The target is a DNA helicase DnaB-like N-terminal domain-containing protein from Pseudomonas.

Target sequence: MSLLDLVPPHSIEVEQGVIGGLLLDNSAWDLVADMLSAGDFFRRDHRMIYQAIEKLAARGSPIDVVTVFECLDEPDEAGGVG

Starting antibody Fv, numbered sequentially along each chain: VH: QVQLQESGPGLVKPSETLSLTCTVSGGSISNPDSYWGWIRQPPGKGLEWIGSIDDLSFTYYNPSLKSRVTISVDTSKNQFSLKMNSMTAADTAVYYCARLDEIDVDGGPSIGNIAFVYWGQGTLVTVSS VL: QSALTQPPSVSGAPGQRVAISCTGSSALIGDDSPVHWYQQLPRTAPKLLIYGNSNRPSGVPDRFSGSQSGTSASLVITGLQPEDEADYFCQSFDYSLRSVVFGTGTKVTVL

Computed backbone of the complex, before any changes:
Amino acid sequence: MSLLDLVPPHSIEVEQGVIGGLLLDNSAWDLVADMLSAGDFFRRDHRMIYQAIEKLAARGSPIDVVTVFECLDEPDEAGGVG
Amino acid sequence: QVQLQESGPGLVKPSETLSLTCTVSGGSISNPDSYWGWIRQPPGKGLEWIGSIDDLSFTYYNPSLKSRVTISVDTSKNQFSLKMNSMTAADTAVYYCARLDEIDVDGGPSIGNIAFVYWGQGTLVTVSS
Amino acid sequence: QSALTQPPSVSGAPGQRVAISCTGSSALIGDDSPVHWYQQLPRTAPKLLIYGNSNRPSGVPDRFSGSQSGTSASLVITGLQPEDEADYFCQSFDYSLRSVVFGTGTKVTVL
């Protein structure tokens, strides 16, 4: 089952699958970015993670658990706190 | 404790746009983990959620109203606003602003768990020619 | 279409127990869809009374309790007092519509 079969998310479990898929295959970002915004996620932590993924993609940075976690801790954007 | 106060016109003509503002005091509108929302109650009837905006600036609207509703935030004034186009007599109601929280019941905060934790006093909006 | 149904009214004498049901589809009430309750005293704004099916915010007396089972939720008031005379609304979230839904409301009358 491809990542695109799960977009837009319709359950909490599907949200986890979408985020997991992006972490495993960063090239899927180019396909998903036009279909989803962070506000489409039911869970708040998933919305924050998706925003971090957006930032990393815009920078051309790798997207993985470590880089996402570091991005969420960044203090130099408005409201950033670790 | 957070307090909310609605302001705006009490009378709107049919087909015109309603514009309401909610002023937040006793807390910052930019608080993490919080939403700000609008609810209405036609006289003698039940409550209807209009929409909300979260601390990440995502907006959420009642699907039946989405085409004519806009909610926005002005952080410099600690205010959020409702704009509702094409008003009709059916839109006559008391309009409340509120602070909403995503309640953490299992696995963390979720939009499916939203509760309305603080309410403004409400303002009556009558739509009449 | 999406509805949380409550009885229009219930009544009880001071000191008695009243219960208010809130029923809906599995999209509205279930394991992932907690129910919240609000009290609306005459000519005032609603106030959060119970959240997450059964939790009381600070300041709400323990004579108010909530529960959920299947596609139904219940608010119980024990030791009914005159100041409990109000409208009571349940509320949840409809995942299929991505919308907040309030119940039809119940007027509690203290005899």
């Amino acid at each position: 089952m491809s990542l695109l079969d799960l977009v837009p998310p319709h359950s909490i479990e599907v949200e986890q699958g979408v985020i997991g898929g992006l972490l495993l295959d960063n090239s899927a970002w180019d396909l998903v970015a036009d279909m989803l915004s962070a506000g489409d996620f039911f869970r708040r932590d998933h919305r924050m993670i998706y925003q971090a993924i957006e930032k990393l993609a815009a920078r051309g940075s790798p997207i993985d658990v470590v880089t996402v976690f570091e991005c969420l801790d960044e203090p130099d954007e408005a409201g950033g706190v670790g | 404790q957070v307090q909310l106060q609605e302001s705006g016109p009490g009378l709107v003509k049919p087909s015109e746009t309603l514009s309401l503002t909610c002023t937040v005091s006793g807390g910052s509108i930019s608080n993490p983990d919080s939403y700000w929302g609008w609810i209405r109650q036609p006289p003698g009837k039940g409550l209807e959620w209009i929409g909300s905006i979260d601390d990440l600036s995502f907006t959420y609207y009642n699907p039946s109203l989405k085409s004519r509703v806009t909610i926005s935030v002005d952080t410099s004034k600690n205010q959020f606003s409702l704009k509702m186009n094409s008003m009709t007599a059916a839109d006559t109601a008391v309009y409340y602003c509120a602070r909403l929280d995503e309640i953490d019941v299992d696995g963390g905060p979720s939009i499916g768990n939203i509760a309305f934790v603080y309410w403004g006093q409400g303002t009556l909006v009558t739509v009449s020619s | 279409q999406s509805a949380l149904t409550q009885p229009p009214s219930v009544s009880g004498a001071p000191g008695q127990r009243v219960a208010i049901s809130c029923t809906g589809s599995s999209a509205l009430i279930g394991d992932d869809s907690p129910v919240h309750w609000y009290q609306q005293l005459p000519r005032t704004a609603p106030k959060l009374l119970i959240y997450g099916n059964s939790n009381r915010p600070s300041g709400v007396p323990d004579r108010f309790s909530g529960s959920q089972s299947g596609t139904s939720a219940s608010l119980v008031i024990t030791g009914l007092q005159p100041e409990d005379e109000a409208d009571y609304f349940c509320q949840s979230f409809d995942y299929s519509l991505r919308s907040v839904v309030f119940g039809t409301g119940t007027k509690v009358t203290v005899l």

All structures and binding outcomes here are computed, and none has been checked by experiment.

Round 1. What does heavy-chain G112L do in CDR-H3, where the glycine makes no steady contact with the target?

Result: The change is expected to help and enters the baseline. Leucine packs against the target's I12 and F42, probably covering a hydrophobic patch that glycine cannot reach.

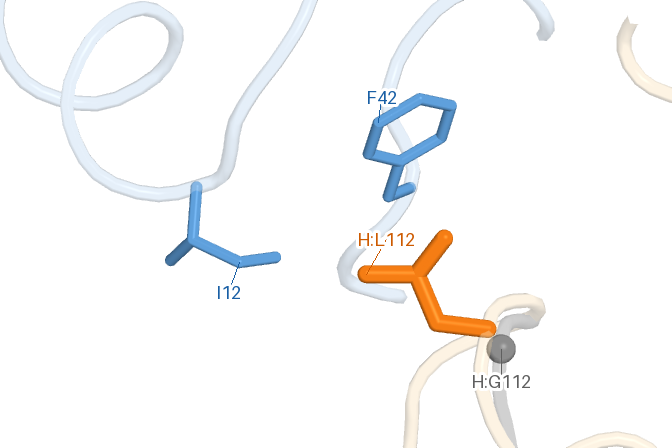
Heavy-chain G112L beside target I12 and F42, with the old side chain in gray, the new one in orange and target residues in blue. Dashes in these pictures mark polar contacts in a single prediction; only those that persist from model to model count as bonds in the text.

Round 2. Heavy-chain E102, in CDR-H3, forms a salt bridge with target R47. How does E102Q fare?

Result: It comes out behind in the prediction and is dropped. Glutamine only grazes target R44 and R47. Its size is similar to glutamate's, so the missing charge is the likely cause.

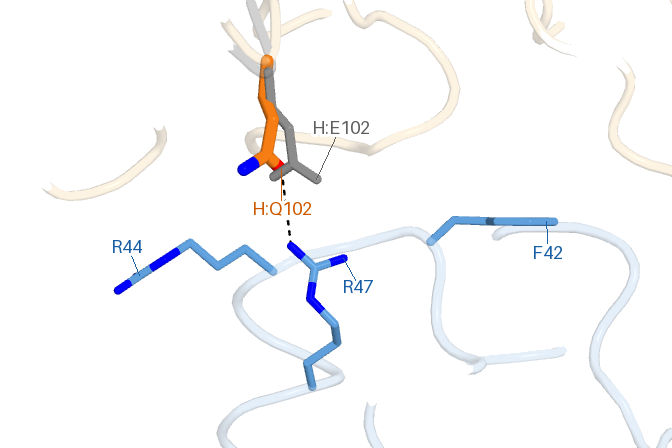
Heavy-chain E102Q with target F42, R44 and R47.

Round 3. What happens with heavy-chain D55F/G107I/G108N? D55 in CDR-H2 pairs with target R44, while in CDR-H3 the G107 backbone hydrogen-bonds to target R43 and G108 brushes it.

Result: This is expected to be a far weaker binder, and the baseline stands. The new residues cannot be placed reliably. Losing a salt bridge or restricting a flexible loop could be responsible, but the changes are not tested separately.

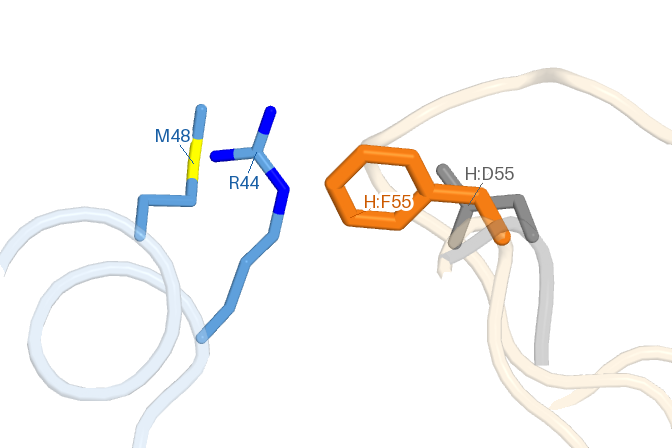
Heavy-chain D55F with target R44 and M48.

Round 4. Heavy-chain L112 rests against target I12 and F42. What follows from L112D?

Result: Aspartate is expected to hurt, so leucine stays. The model gives it no dependable position, though a charge plausibly suits this hydrophobic patch poorly.

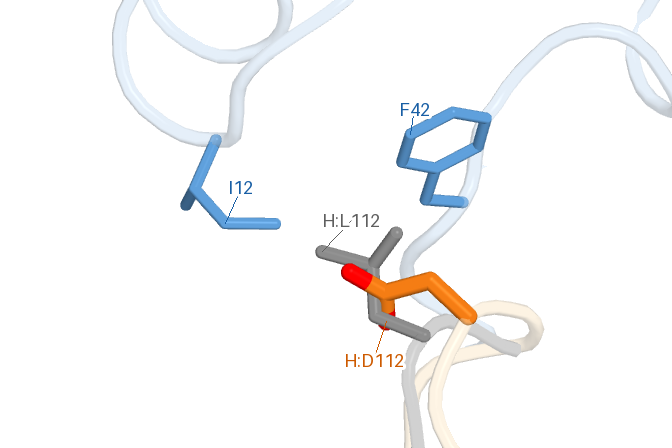
Heavy-chain L112D with target I12 and F42.

Round 5. How does light-chain Y95R affect CDR-L3, where the tyrosine packs against target F42?

Result: The variant comes out ahead in the prediction and becomes the baseline. Arginine only skims target H10 and F42, so the contacts do not explain the gain.

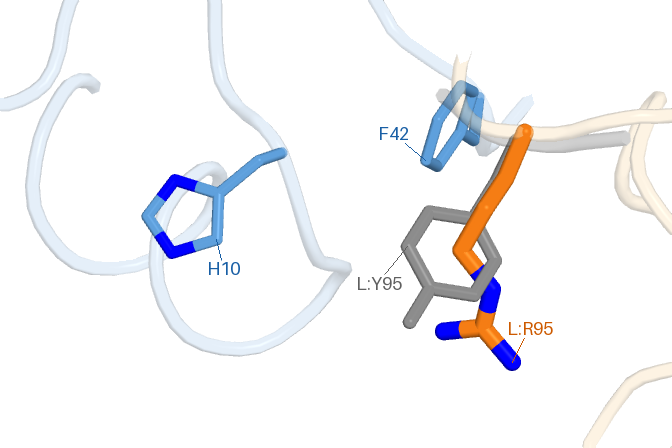
Light-chain Y95R with target H10 and F42.

Round 6. What is the effect of heavy-chain Y35Q/P109W/I111W? Y35 in CDR-H1 hydrogen-bonds to target R47. In CDR-H3, P109 and I111 make backbone-to-backbone hydrogen bonds with target R44 and F42 respectively, and I111 also packs on F42.

Result: The set is expected to hurt and is discarded. Both tryptophans keep those contacts, but Q35 scarcely reaches R47. Heavy-chain P32 gains a bond to R44 and light-chain F93 meets F42, while heavy-chain D33 loses R44 and G107 loses its bond to R43. The added bulk may shift the loops.

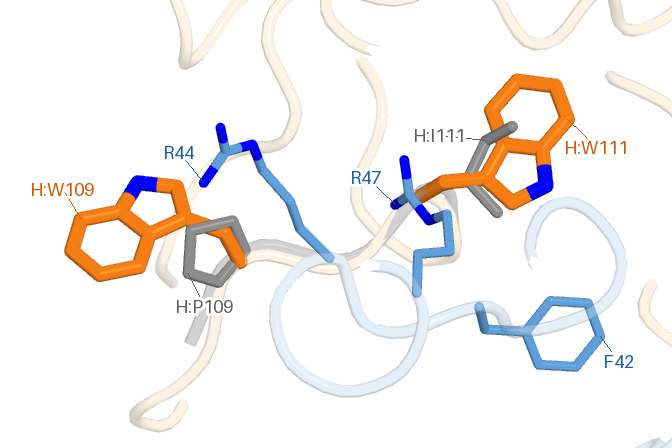
Heavy-chain P109W/I111W with target F42, R44 and R47.

Round 7. In the baseline, heavy-chain Y60 of CDR-H2 lies against target G39. What does Y60A do?

Result: Predicted binding is about the same, and the baseline keeps tyrosine. Alanine makes no lasting contact, which suggests the ring contributes little.

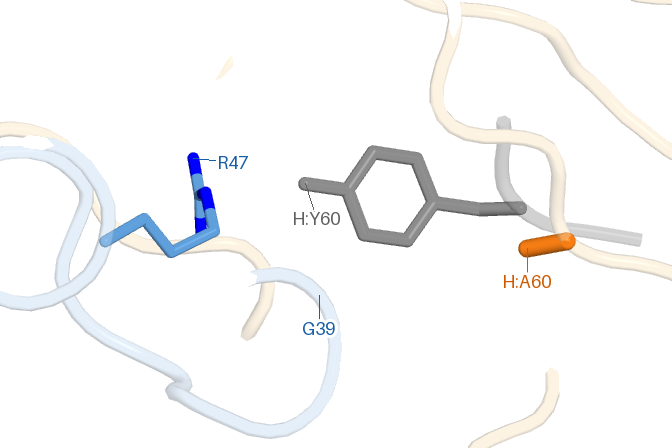
Heavy-chain Y60A with target G39 and R47.

Round 8. What about heavy-chain P109W alone, where proline's backbone bonds to that of target R44?

Result: A weaker binder is expected, so proline remains. Tryptophan sits only loosely by target R43 and R44, the backbone bond disappears, and heavy-chain G107 loses its bond to R43. This particular ring system may disturb the loop's fit.

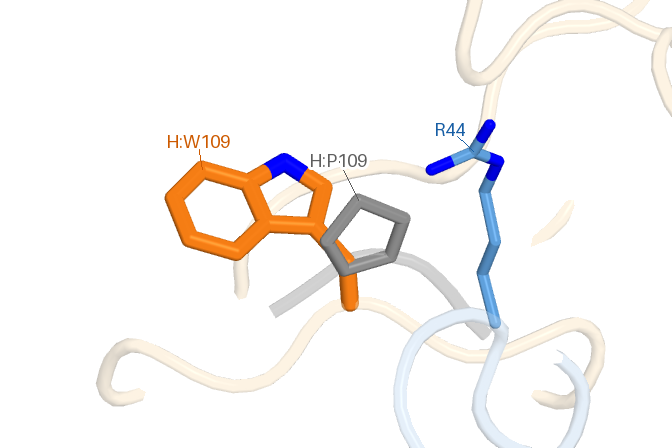
Heavy-chain P109W with target R44.

Round 9. Heavy-chain F58, in CDR-H2, packs against target A38, G39 and Q51. How does F58L compare?

Result: Leucine comes out ahead in the prediction and is carried forward. It contacts target A38 and R47, perhaps because a smaller aliphatic group fits better between these helical residues.

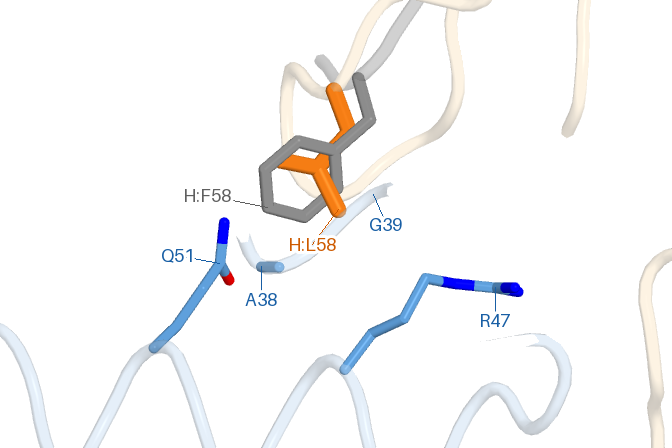
Heavy-chain F58L with target A38, G39, R47 and Q51.

Round 10. What comes of heavy-chain D33S/L112T with light-chain R98G? D33 in CDR-H1 packs and forms a salt bridge with target R44, and L112 touches target F42. R98 in CDR-L3 bonds to the target backbone at P9 and D40 and packs on D40 and F42.

Result: Together they are expected to hurt, and none is kept. S33 hydrogen-bonds to R44, T112 still meets F42 and light-chain F93 joins it, but G98 holds nothing. Losing the arginine's contacts is one plausible cost.

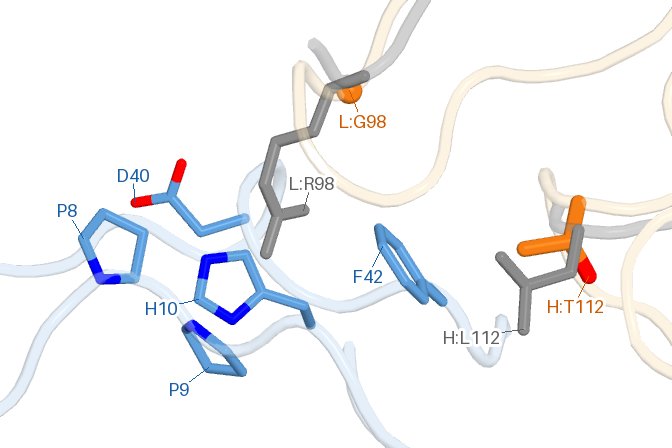
Light-chain R98G and heavy-chain L112T with target P8, P9, H10, D40 and F42.

Round 11. How does heavy-chain D33V/S110Y/L112M fare? D33 pairs with target R44, L112 packs on target F42, and S110 in CDR-H3 bonds to the F42 backbone while touching target R43.

Result: It falls far behind in the prediction and is set aside. V33 and M112 retain packing, but the salt bridge goes and Y110 hardly contacts R43. Heavy-chain G107, P109 and I111 all lose their backbone bonds to the target, suggesting that the combination displaces CDR-H3.

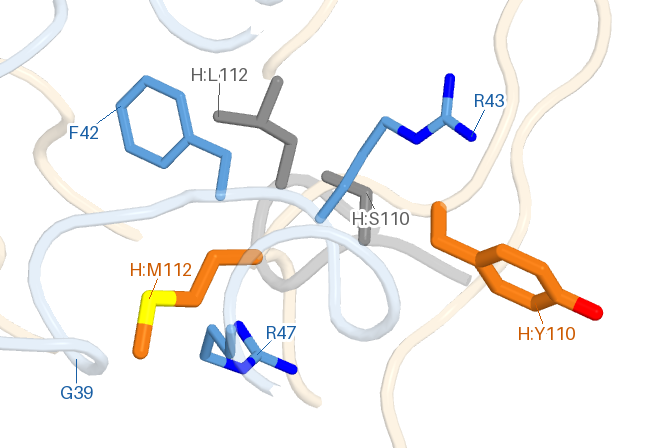
Heavy-chain L112M/S110Y with target G39, F42, R43 and R47.

Round 12. What do heavy-chain D33Q/I111W and light-chain R98F do together? D33 pairs with target R44, I111 bonds and packs with target F42, and R98 engages target P9, D40 and F42.

Result: The variant is expected to be a weaker binder, leaving the baseline unchanged. Q33 only packs on R44, and W111 keeps only its backbone bond. F98 lies against target D40, F41 and F42 without hydrogen bonding. Light-chain F93 reaches F42, while heavy-chain S110 loses its bond there. The extra packing may not repay the lost polar contacts.

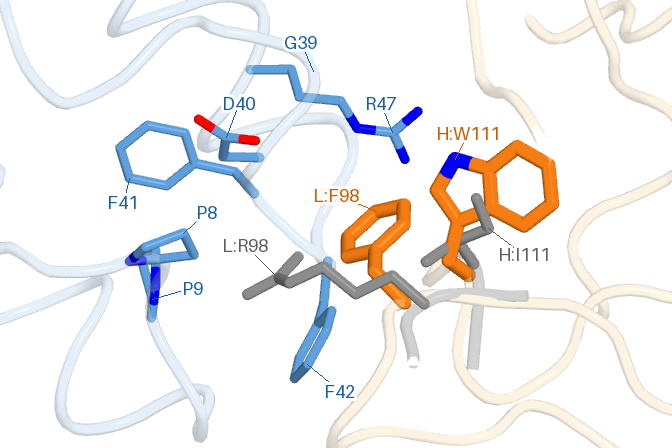
Light-chain R98F and heavy-chain I111W with target P8, P9, G39, D40, F41, F42 and R47.

Round 13. Heavy-chain I111 holds target F42 through both backbone and side chain. What does I111L do?

Result: The prediction is essentially level, and isoleucine is retained. Leucine preserves both contacts; light-chain F93 gains packing on F42 as heavy-chain S110 loses its bond. Either aliphatic shape seems to serve.

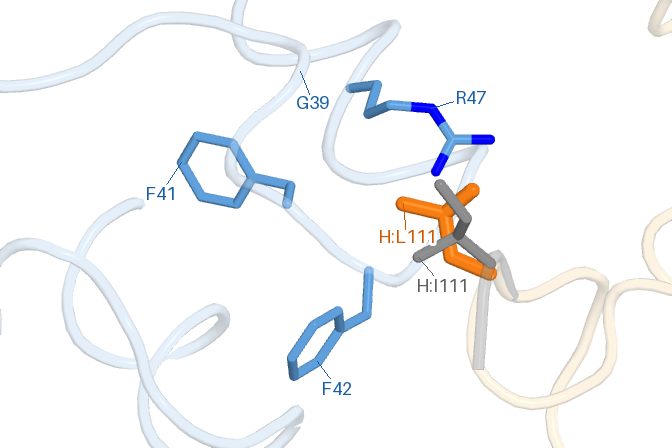
Heavy-chain I111L with target G39, F41, F42 and R47.

Round 14. What happens with heavy-chain L112W, where leucine packs against target F42?

Result: Tryptophan is expected to hurt greatly and is not adopted. It reaches target I12 as well as F42, but heavy-chain S110 loses its bond to the F42 backbone. The site probably has room for leucine, while a much larger group strains the loop.

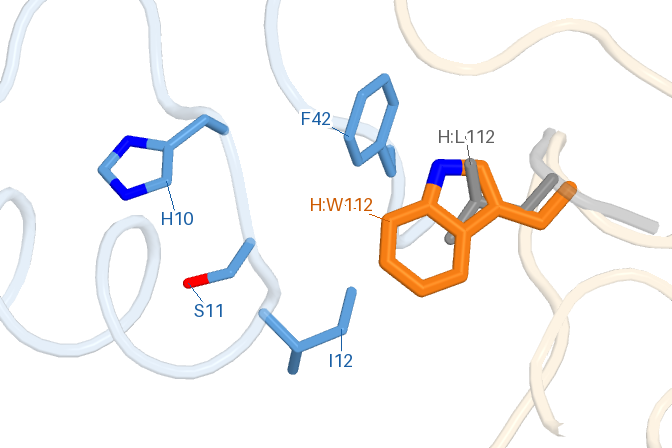
Heavy-chain L112W with target H10, S11, I12 and F42.

Round 15. What is the effect of heavy-chain D33Y/G108I/P109Y? D33 forms a salt bridge with target R44, G108 brushes target R43, and P109 bonds to the R44 backbone.

Result: A stronger binder is expected, and all three changes enter the baseline. Y33 and Y109 pack on R44, Y109 keeps the backbone bond, and I108 packs on R43. Light-chain F93 meets target F42. The D33 salt bridge is lost, as are hydrogen bonds from heavy-chain Y60 to target R47 and from G107 to R43. Covering the long arginine side chains may outweigh these losses, though no single change can be credited.

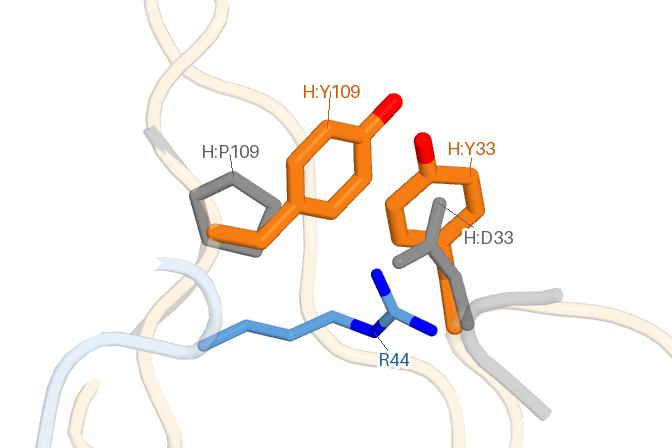
Heavy-chain P109Y/D33Y with target R44.

Round 16. How does heavy-chain Y35Q/L58I/Y60K fare? Y35 hydrogen-bonds to target R47, L58 packs on target A38 and R47, and Y60 touches target G39.

Result: This set comes out ahead in the prediction and forms the new baseline. I58 adds G39 to its contacts, and heavy-chain L56 now packs on R47. Yet Q35 barely reaches R47, and K60, still touching G39, brings a like charge near R47. Heavy-chain S110 and light-chain F93 also lose contacts. Snugger CDR-H2 packing might compensate, but the contacts leave the gain largely unexplained.

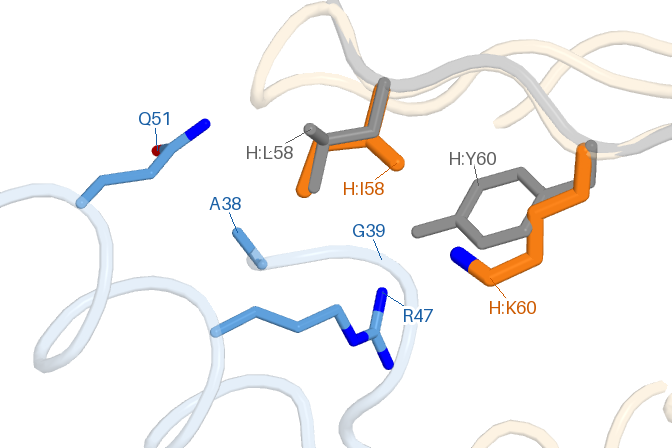
Heavy-chain L58I/Y60K with target A38, G39, R47 and Q51.

Round 17. Heavy-chain I58 sits against target A38, G39 and R47. What does I58Q do?

Result: The change is expected to hurt, so isoleucine stays. Glutamine keeps A38 and G39 and hydrogen-bonds to the G39 backbone, but leaves R47. Heavy-chain K60 loses G39, while S110 regains target R43. Aliphatic packing along R47 seems worth more than the new bond.

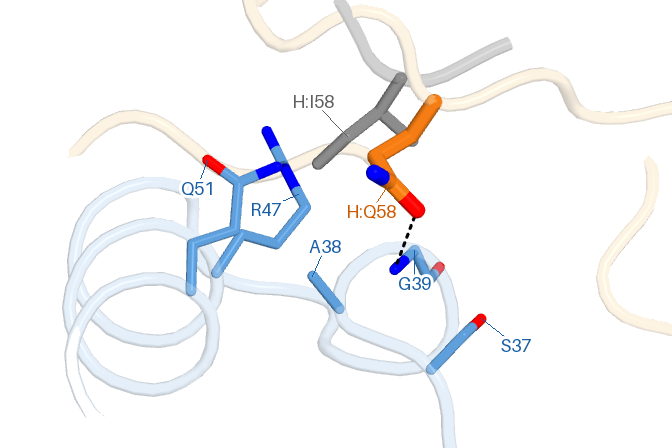
Heavy-chain I58Q with target S37, A38, G39, R47 and Q51.

The best design is the baseline from round 16, carrying heavy-chain D33Y/Y35Q/F58I/Y60K/G108I/P109Y/G112L and light-chain Y95R. It is expected to be a far stronger binder than the start, and its interface is modelled with confidence.

Final sequence: VH: QVQLQESGPGLVKPSETLSLTCTVSGGSISNPYSQWGWIRQPPGKGLEWIGSIDDLSITKYNPSLKSRVTISVDTSKNQFSLKMNSMTAADTAVYYCARLDEIDVDGIYSILNIAFVYWGQGTLVTVSS VL: QSALTQPPSVSGAPGQRVAISCTGSSALIGDDSPVHWYQQLPRTAPKLLIYGNSNRPSGVPDRFSGSQSGTSASLVITGLQPEDEADYFCQSFDRSLRSVVFGTGTKVTVL

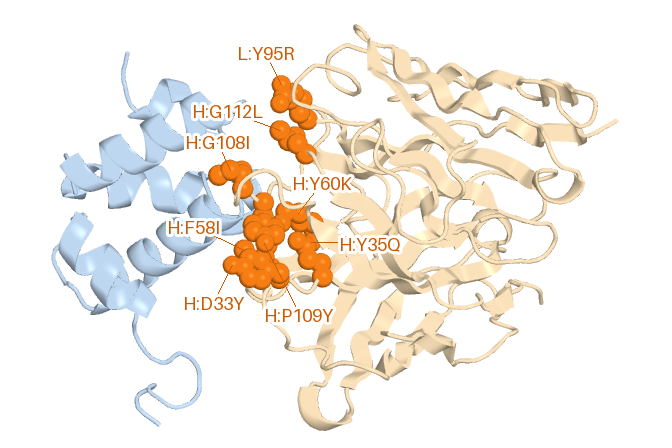
The whole final complex, with the target in pale blue, the binder in pale orange and side chains that differ from the start as orange spheres.

The predictions favor a binder that surrounds target F42 with moderately sized hydrophobic groups: leucine at heavy-chain 112 and isoleucine or leucine at 111. Light-chain R95 and R98 also touch F42 in the best design, with R98 bonding to the target backbone at P9 and D40.

For the target's arginines, the predictions favor both charge pairing and packing. Heavy-chain D54 and E102 pair with R47 and D55 with R44, although only E102 is tested alone. Heavy-chain Y33, I108 and Y109, favored as a group, cover R43 and R44, while an aliphatic residue at 58 joins L56 against R47.

They also favor preserving the backbone bonds from heavy-chain 109 and 111 to target R44 and F42. The changes to avoid on the heavy chain are neutralizing E102, glutamine at 58, aspartate at 112, and tryptophan at 109 or 112.